Mutations in an antibody Fv against a clostridial DUF2577 protein

The target is a DUF2577 domain-containing protein from Clostridia.

Target sequence: MKDPYVEFINLMKDRGADKNPPSIQIGQMVSANILKIGELQLTSDDFYVADYLKENYKRNLEVDGSTREYITKDGLKAGDTVAVLATEDRQTFIVLCKVDKP

Starting Fv, numbered sequentially along each chain: VH: QVQLVQSGAEVKKPGASVKVSCKASGYSLAGANTHWVRQAPGQGLEWMGETYPLDDEATYNEKFKGKATMTRDTSTSTAYMELSSLRSEDTAVYYCTIAIAGHWPLQYWGQGTLVTVSS VL: DIVMTQTPLSLSVTPGQPASISCRSSQSPSDYFGIVRREWYLQKPGQSPKLLIYKISNRFSGVPDRFSGSGSGTGFTLKISRVEAEDVGVYYCFQSVGLLRTFGGGTKLEIK

The predicted pose of the binder on its target:
Amino acid sequence: MKDPYVEFINLMKDRGADKNPPSIQIGQMVSANILKIGELQLTSDDFYVADYLKENYKRNLEVDGSTREYITKDGLKAGDTVAVLATEDRQTFIVLCKVDKP
Amino acid sequence: QVQLVQSGAEVKKPGASVKVSCKASGYSLAGANTHWVRQAPGQGLEWMGETYPLDDEATYNEKFKGKATMTRDTSTSTAYMELSSLRSEDTAVYYCTIAIAGHWPLQYWGQGTLVTVSS
Amino acid sequence: DIVMTQTPLSLSVTPGQPASISCRSSQSPSDYFGIVRREWYLQKPGQSPKLLIYKISNRFSGVPDRFSGSGSGTGFTLKISRVEAEDVGVYYCFQSVGLLRTFGGGTKLEIK
Repeated sequence: MKDPYVEFINLMKDRGADKNPPSIQIGQMVSANILKIGELQLTSDDFYVADYLKENYKRNLEVDGSTREYITKDGLKAGDTVAVLATEDRQTFIVLCKVDKP
Repeated sequence: QVQLVQSGAEVKKPGASVKVSCKASGYSLAGANTHWVRQAPGQGLEWMGETYPLDDEATYNEKFKGKATMTRDTSTSTAYMELSSLRSEDTAVYYCTIAIAGHWPLQYWGQGTLVTVSS
Repeated sequence: DIVMTQTPLSLSVTPGQPASISCRSSQSPSDYFGIVRREWYLQKPGQSPKLLIYKISNRFSGVPDRFSGSGSGTGFTLKISRVEAEDVGVYYCFQSVGLLRTFGGGTKLEIK
């Protein structure tokens, strides 16, 4: 007999209890579509970027009671250093932000 | 040119353990997922588990948890798979194979290592 | 709980004729981002498996164009437009969903 509560508990155990979660990695953009983390090279099939890091990202901003649309003109480019996190299965990577030295 | 060369065939008695090695040349294991695949005589392929390019973690098929231990040494470019408490049912060819991240497929395969467990 | 059903179990084909092998899974092939992880492998007699098709329809380097892949939903198919003697072996489908990786049961292709 399948107990839904038991199935849920087993799922939770499988997802996290038996191994360390992925950690933040530092990577460098080789191009807008190629990311390198140490010896690991990732293409656009392997990673996603936070939407605000994309060229032509649109935001609405309220200024003095008026809503205005502005567009981010800069995207990720070669030489950018980024913070990256893998998904739980370590197959997909998410670029979270650019990082710079102060 | 990427190549995976596995250790030679093993004959073991029930209850023993075996450690199969897989040496990669032409590519770094720090840039690839290393997988292990079993093929029992006359049977199909079974995925056993994998290790990762960026950490020392492994994920196992539930069938092989507690039976198999997968490790790697990136400094020697060698992956290892150890089987414990061997039984006759563990007689099979064991393959190492790598997936270069960014493509996910099992692109390069070792020649296979036959492990025979007999009394 | 993923079940991979591969059909047929065996196939005997006259040289020059087409062949078709199908695989069906109990779970969708894509992750949340829509990435599809389905492949075809061939194991020739006495050899290690080798990759033929990845991401459903992409031929791996060096694979002849008589091999093609297609699929949608829970099903995907390998087709060989004209079978040759060197195509003999066992064909396996493969799927990755999250932490689960599963081979199909295999299809033995023989020449008649």

All structures and binding effects described here, however plausible, are computed predictions rather than measurements.

The first round tests light Phe33Leu in CDR-L1, where the phenylalanine lies against target Tyr48 and Thr92 and its backbone hydrogen bonds to Tyr48. The variant is predicted to bind more weakly than the starting design, which remains the running best. No reliable binding mode emerges, suggesting that leucine, although hydrophobic, cannot replace the broad face of an aromatic ring here.

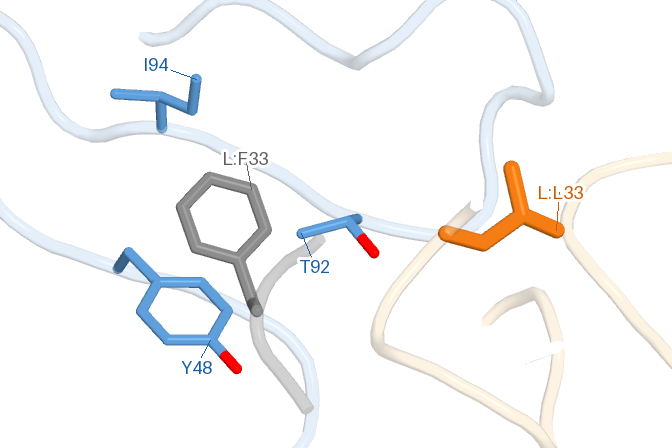
Light Phe33Leu laid onto the earlier pose, with the old side chain gray, the new one orange and target Tyr48, Thr92 and Ile94 blue. Here and below, any dashes link polar atoms that lie close in one sampled model; the text counts only contacts that most of the models share.

Heavy Glu57Val, in the second round, replaces a CDR-H2 glutamate that touches target Lys19, Asn20 and Arg90 and hydrogen bonds to Asn20. The predicted effect is neutral, and the mutation is not kept. Valine still meets Asn20 and Arg90, while the hydrogen bond disappears, as does a salt bridge from heavy framework Lys65 to target Asp18. Neither link seems essential.

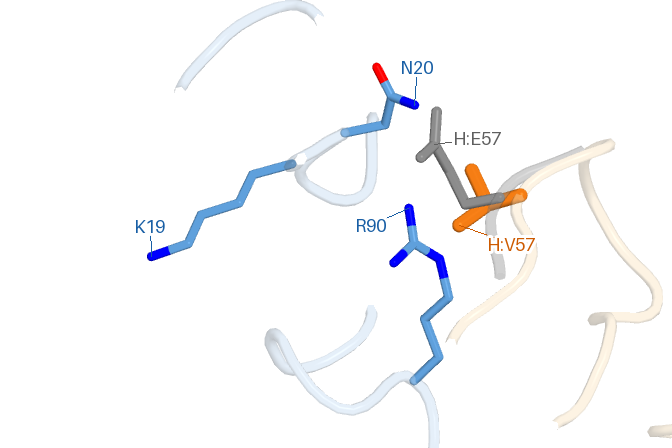
Heavy Glu57Val beside target Lys19, Asn20 and Arg90.

The third round, heavy Leu54Val, shortens a CDR-H2 side chain nestled among target Gln25, Ile37, Leu40 and Phe93. The modelled interface deteriorates sharply, and the Fv can no longer be placed with confidence. Valine branches closer to the backbone and probably cannot reach far enough into this largely hydrophobic patch.

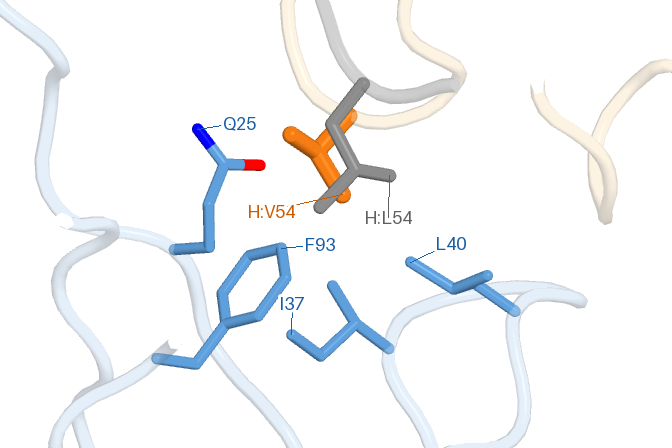
Heavy Leu54Val among target Gln25, Ile37, Leu40 and Phe93.

In the fourth round, heavy Asp55Glu lengthens the neighbouring residue, which forms a salt bridge with target Arg90. A much weaker binder is expected, and its position on the target is uncertain. Because the charge is conserved, geometry is the likely cause: an extra methylene may misplace the carboxylate or disturb the loop.

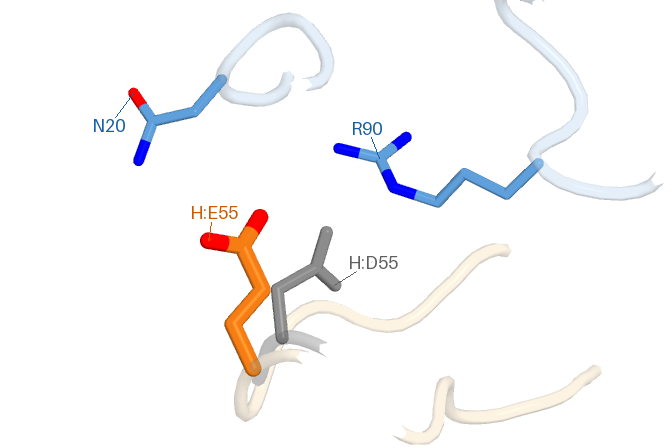
Heavy Asp55Glu laid onto the earlier pose, with target Asn20 and Arg90.

The fifth round introduces heavy Ser28Asp at a CDR-H1 serine that hydrogen bonds to target Glu39. The predicted effect is strongly negative. There is no dependable complex to inspect, but replacing a hydrogen bond donor with a negative charge beside a glutamate would plausibly turn attraction into repulsion.

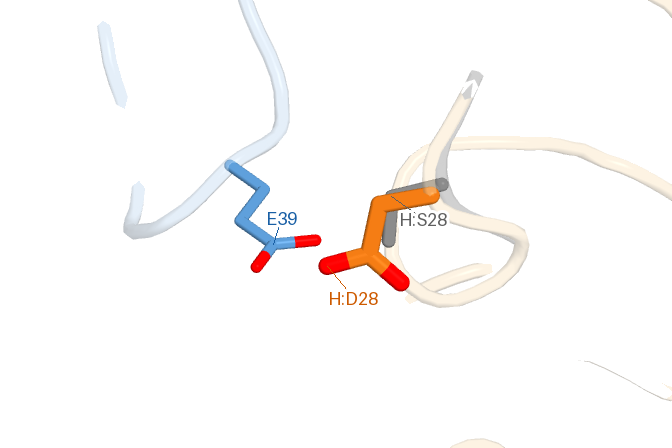
Heavy Ser28Asp laid onto the earlier pose, with target Glu39.

Heavy Glu57Gly, in the sixth round, removes the side chain that meets target Lys19, Asn20 and Arg90. Predicted binding is essentially unchanged, so the starting design is still the running best. Glycine only grazes Asn20, and light Arg37 loses contact with target Gln91. Together with the valine result, this implies that the side chain at heavy position 57 contributes little.

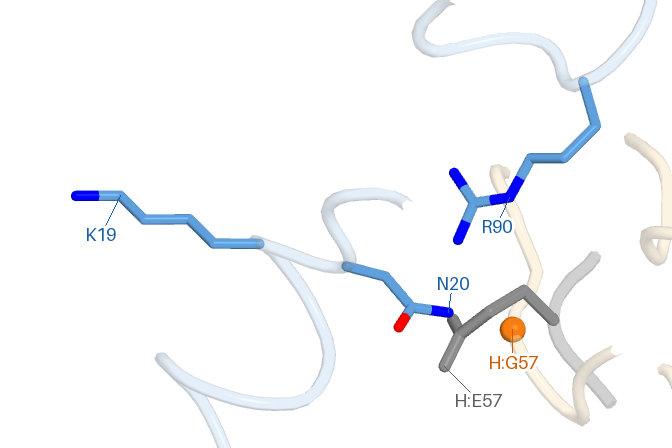
Heavy Glu57Gly beside target Lys19, Asn20 and Arg90.

The seventh round combines heavy Gly102Pro/light Gly98Ser. These glycines, in CDR-H3 and CDR-L3, make only glancing contact with target Asp46 and Asp89, respectively. The modelled interface improves, and the double mutant becomes the running best. The proline rests on target Gln91 and Phe93, and the serine hydrogen bonds to Asp89. Heavy Ser28 and Glu57 add contacts with target Glu39 and Asn20, while light Ile35 and Arg37 lose theirs with target Tyr48 and Gln91. Either replacement could steady a flexible loop, and this round alone cannot divide the credit.

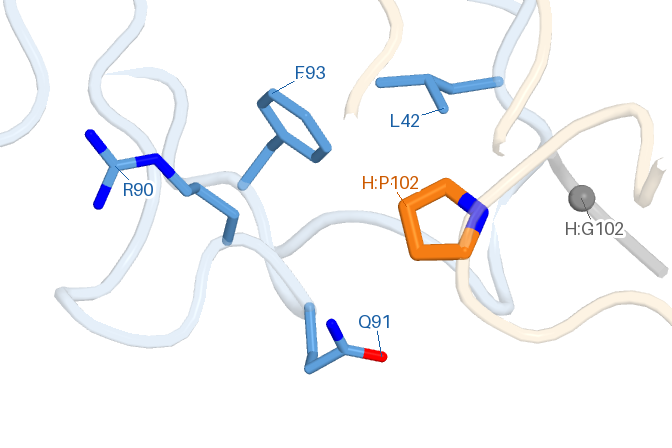
Heavy Gly102Pro with target Leu42, Arg90, Gln91 and Phe93, the old binder laid onto the new pose.

The eighth round makes the reversion light Ser98Gly, removing the hydroxyl that bonds to target Asp89. The variant is predicted to bind about as tightly, and the running best retains its serine. The glycine merely brushes target Gln91, heavy Pro102 leaves target Phe93, and heavy Trp104 loses a hydrogen bond to target Asp46. Since the proline alone does about as well as the pair, it probably supplies most of the preceding gain.

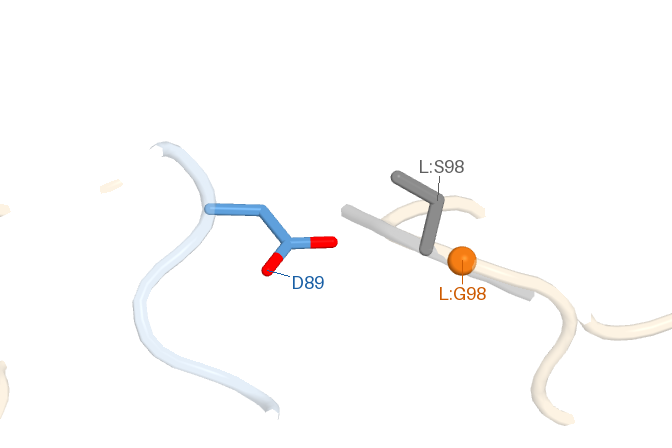
Light Ser98Gly beside target Asp89.

In the ninth round, heavy Ala101Pro changes a CDR-H3 alanine that sits loosely against target Leu40, Gln41, Leu42 and Asp46. This design is expected to be a stronger binder and is carried forward. The Fv shifts, with the proline settling on Leu40 and Leu42. Heavy Asn33 gains a hydrogen bond to the backbone of target Asp89 and contact with Gln91, and heavy Tyr52 reaches Asp89, while heavy Glu57 gives up its contact with target Lys19 and its hydrogen bonds to Asn20. Consecutive prolines may stiffen the loop while presenting a nonpolar ring to the leucines.

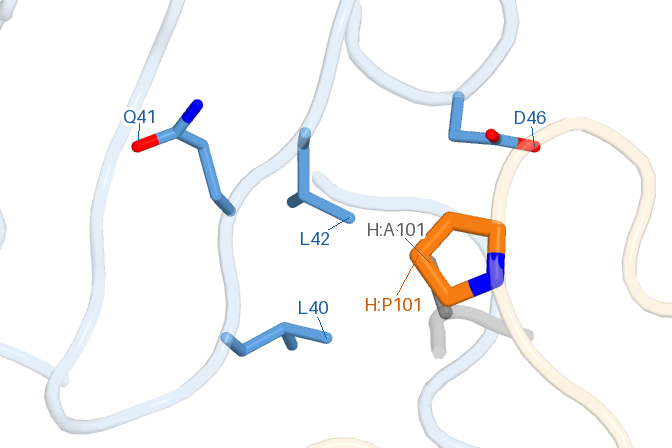
Heavy Ala101Pro with target Leu40, Gln41, Leu42 and Asp46.

The tenth round tests light Arg37Ser in CDR-L1. The arginine now forms a salt bridge with target Asp89 and hydrogen bonds to Thr92 and the backbone of Gln91. The predicted effect is negative, so arginine stays. Serine makes no lasting contact, presumably being too short to reach this polar loop. Light Arg101 also loses its packing against Asp89, and a new hydrogen bond from light Ser98 to target Glu88 apparently does not compensate.

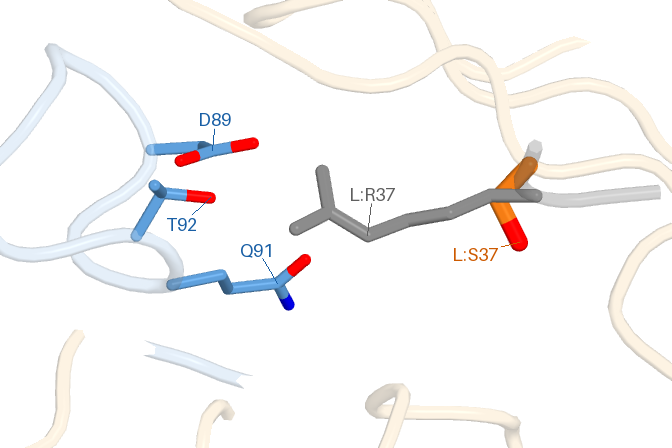
Light Arg37Ser with target Asp89, Gln91 and Thr92.

Heavy Pro53Ala, in the eleventh round, replaces a CDR-H2 proline lying against target Arg90. The variant is predicted to bind more tightly and becomes the running best. Alanine contacts target Leu40, heavy Leu54 takes up contact with Arg90, and heavy Glu57 regains a hydrogen bond to target Asn20. Heavy Asn33 trades its earlier contacts for a hydrogen bond to target Gln91, while heavy Trp104 loses its bond to target Asp46. Removing the ring may let this loop settle more comfortably, so the value of proline seems to depend on its location.

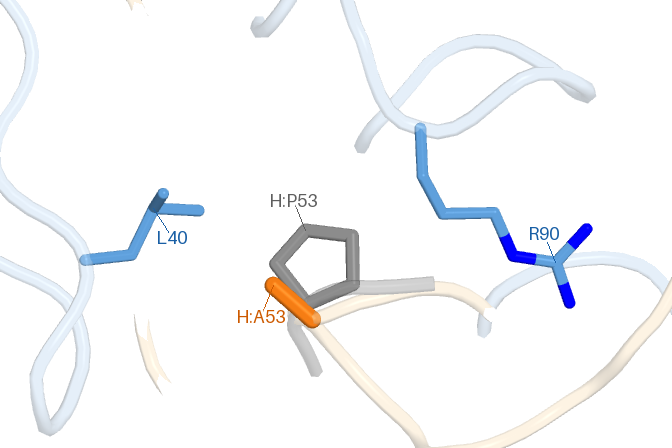
Heavy Pro53Ala with target Leu40 and Arg90.

The twelfth round pairs light Ile35Leu/Arg37Tyr in CDR-L1. The isoleucine touches target Thr92, while the arginine hydrogen bonds to Thr92 and pairs with Asp89. The modelled interface is about as good as before, and neither mutation is adopted. Leucine reaches target Thr87 as well as Thr92, and tyrosine keeps the hydrogen bond without the salt bridge. Reach may therefore matter more than charge at light position 37, although the leucine could be masking a loss.

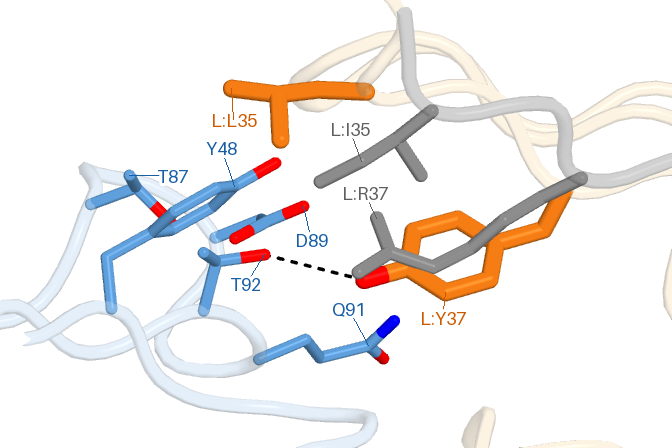
Light Ile35Leu/Arg37Tyr with target Tyr48, Thr87, Asp89, Gln91 and Thr92.

In the thirteenth round, light Phe33Tyr adds a hydroxyl to a ring now lying on target Tyr48, Thr92 and Ile94. Little change in binding is predicted, and phenylalanine is retained. Tyrosine instead rests against target Thr87 and makes a backbone hydrogen bond to Tyr48. Set beside the earlier leucine result, this suggests that an aromatic ring matters more than its exact partners.

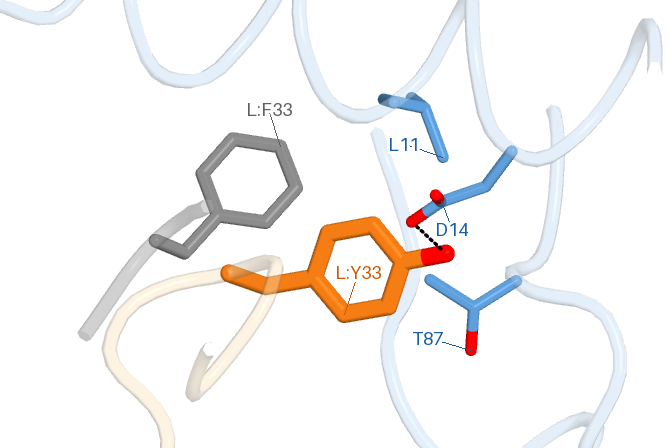
Light Phe33Tyr with target Leu11, Asp14 and Thr87, the old binder laid onto the new pose.

The fourteenth round, heavy Trp104Ile, replaces a CDR-H3 tryptophan that covers target Leu40 and Gln91 and hydrogen bonds to the Gln91 backbone. A weaker binder is expected, and the mutation is dropped. Isoleucine finds no stable partner. Heavy Pro102 moves from target Asp45 to Leu40 and Leu42, and heavy His103 gains a hydrogen bond to target Asp46, but heavy Pro101 leaves Leu42 and heavy Asn33 loses its bond to Gln91. The indole probably offers a combination of size and hydrogen bonding that isoleucine lacks.

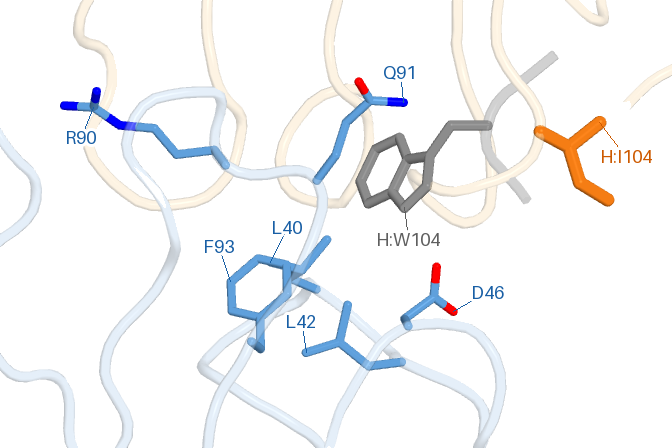
Heavy Trp104Ile with target Leu40, Leu42, Asp46, Arg90, Gln91 and Phe93.

Heavy Asp55His/Pro102Phe, in the fifteenth round, alters both the aspartate paired with target Arg90 and the proline resting on target Asp45. The modelled interface deteriorates severely, leaving no trustworthy arrangement of the complex. Loss of the salt bridge would fit the sensitivity already seen at heavy position 55, but a bulkier, less constrained CDR-H3 could also be responsible.

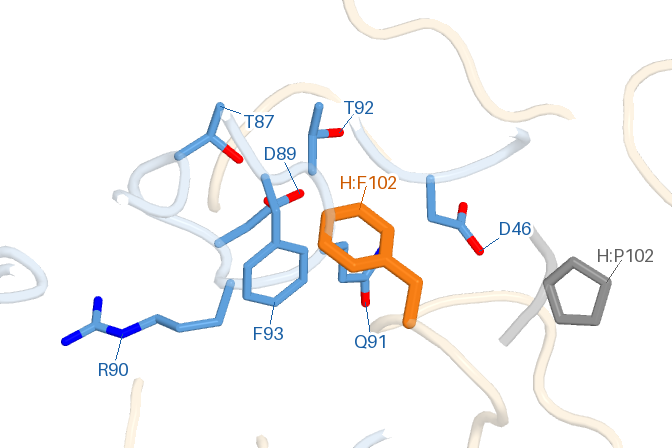
Heavy Pro102Phe laid onto the earlier pose, with target Asp46, Thr87 and Asp89 through Phe93.

The sixteenth round tests heavy His103Asn in CDR-H3, where the histidine lies against target Asp45 and its backbone hydrogen bonds to Asp46. The variant is predicted to bind far more weakly and is not kept. Yet asparagine hydrogen bonds to Asp46 and the Asp45 backbone and touches target Gln91. Heavy Pro101 and Pro102 exchange target Leu42 and Asp45 for Asp46 and Leu40, and light Arg37 replaces heavy Asn33 in bonding to Gln91. These contacts do not readily explain so large a loss.

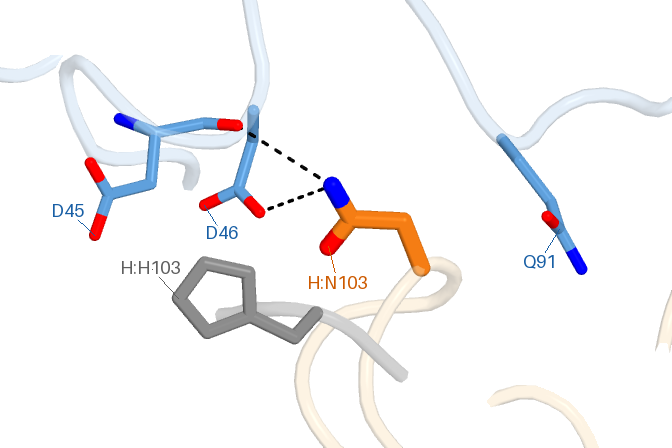
Heavy His103Asn with target Asp45, Asp46 and Gln91, the old binder laid onto the new pose.

The best design overall comes from the eleventh round and carries heavy Pro53Ala/Ala101Pro/Gly102Pro with light Gly98Ser. Its interface is modelled with confidence, and it is predicted to bind far more tightly than the starting Fv.

Final sequence: VH: QVQLVQSGAEVKKPGASVKVSCKASGYSLAGANTHWVRQAPGQGLEWMGETYALDDEATYNEKFKGKATMTRDTSTSTAYMELSSLRSEDTAVYYCTIAIPPHWPLQYWGQGTLVTVSS VL: DIVMTQTPLSLSVTPGQPASISCRSSQSPSDYFGIVRREWYLQKPGQSPKLLIYKISNRFSGVPDRFSGSGSGTGFTLKISRVEAEDVGVYYCFQSVSLLRTFGGGTKLEIK

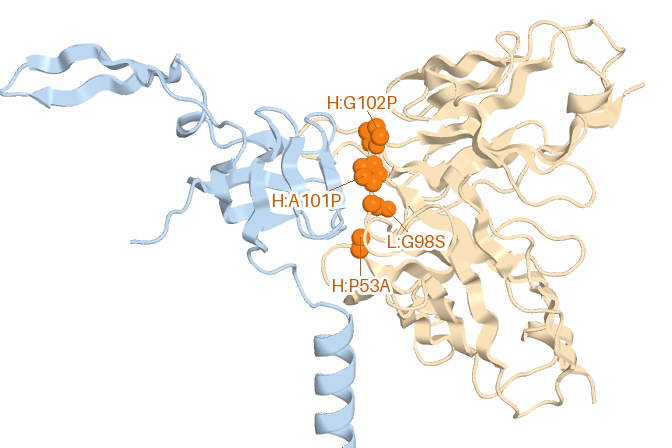
The final complex, with the target pale blue, the binder pale orange and the side chains that differ from the start as orange spheres.

Against this target, the predictions favor nonpolar cover for the strands bearing Ile37, Leu40, Leu42 and Phe93, together with polar partners for the loop from Asp89 to Thr92. In heavy CDR-H2, that means alanine at 53, the full reach of leucine at 54 and aspartate at 55 facing target Arg90. In heavy CDR-H3, it means prolines at 101 and 102, histidine at 103 beside target Asp45, and tryptophan at 104 spanning target Leu40 and Gln91. The light chain fares best with an aromatic ring at 33 and a long side chain at 37 that can hydrogen bond to target Thr92, whereas heavy 57 and light 98 tolerate the replacements tried. The predictions disfavor shrinking heavy Leu54, His103 or Trp104 or light Phe33 or Arg37, placing an acid at heavy 28 beside target Glu39, and altering heavy Asp55 even to glutamate.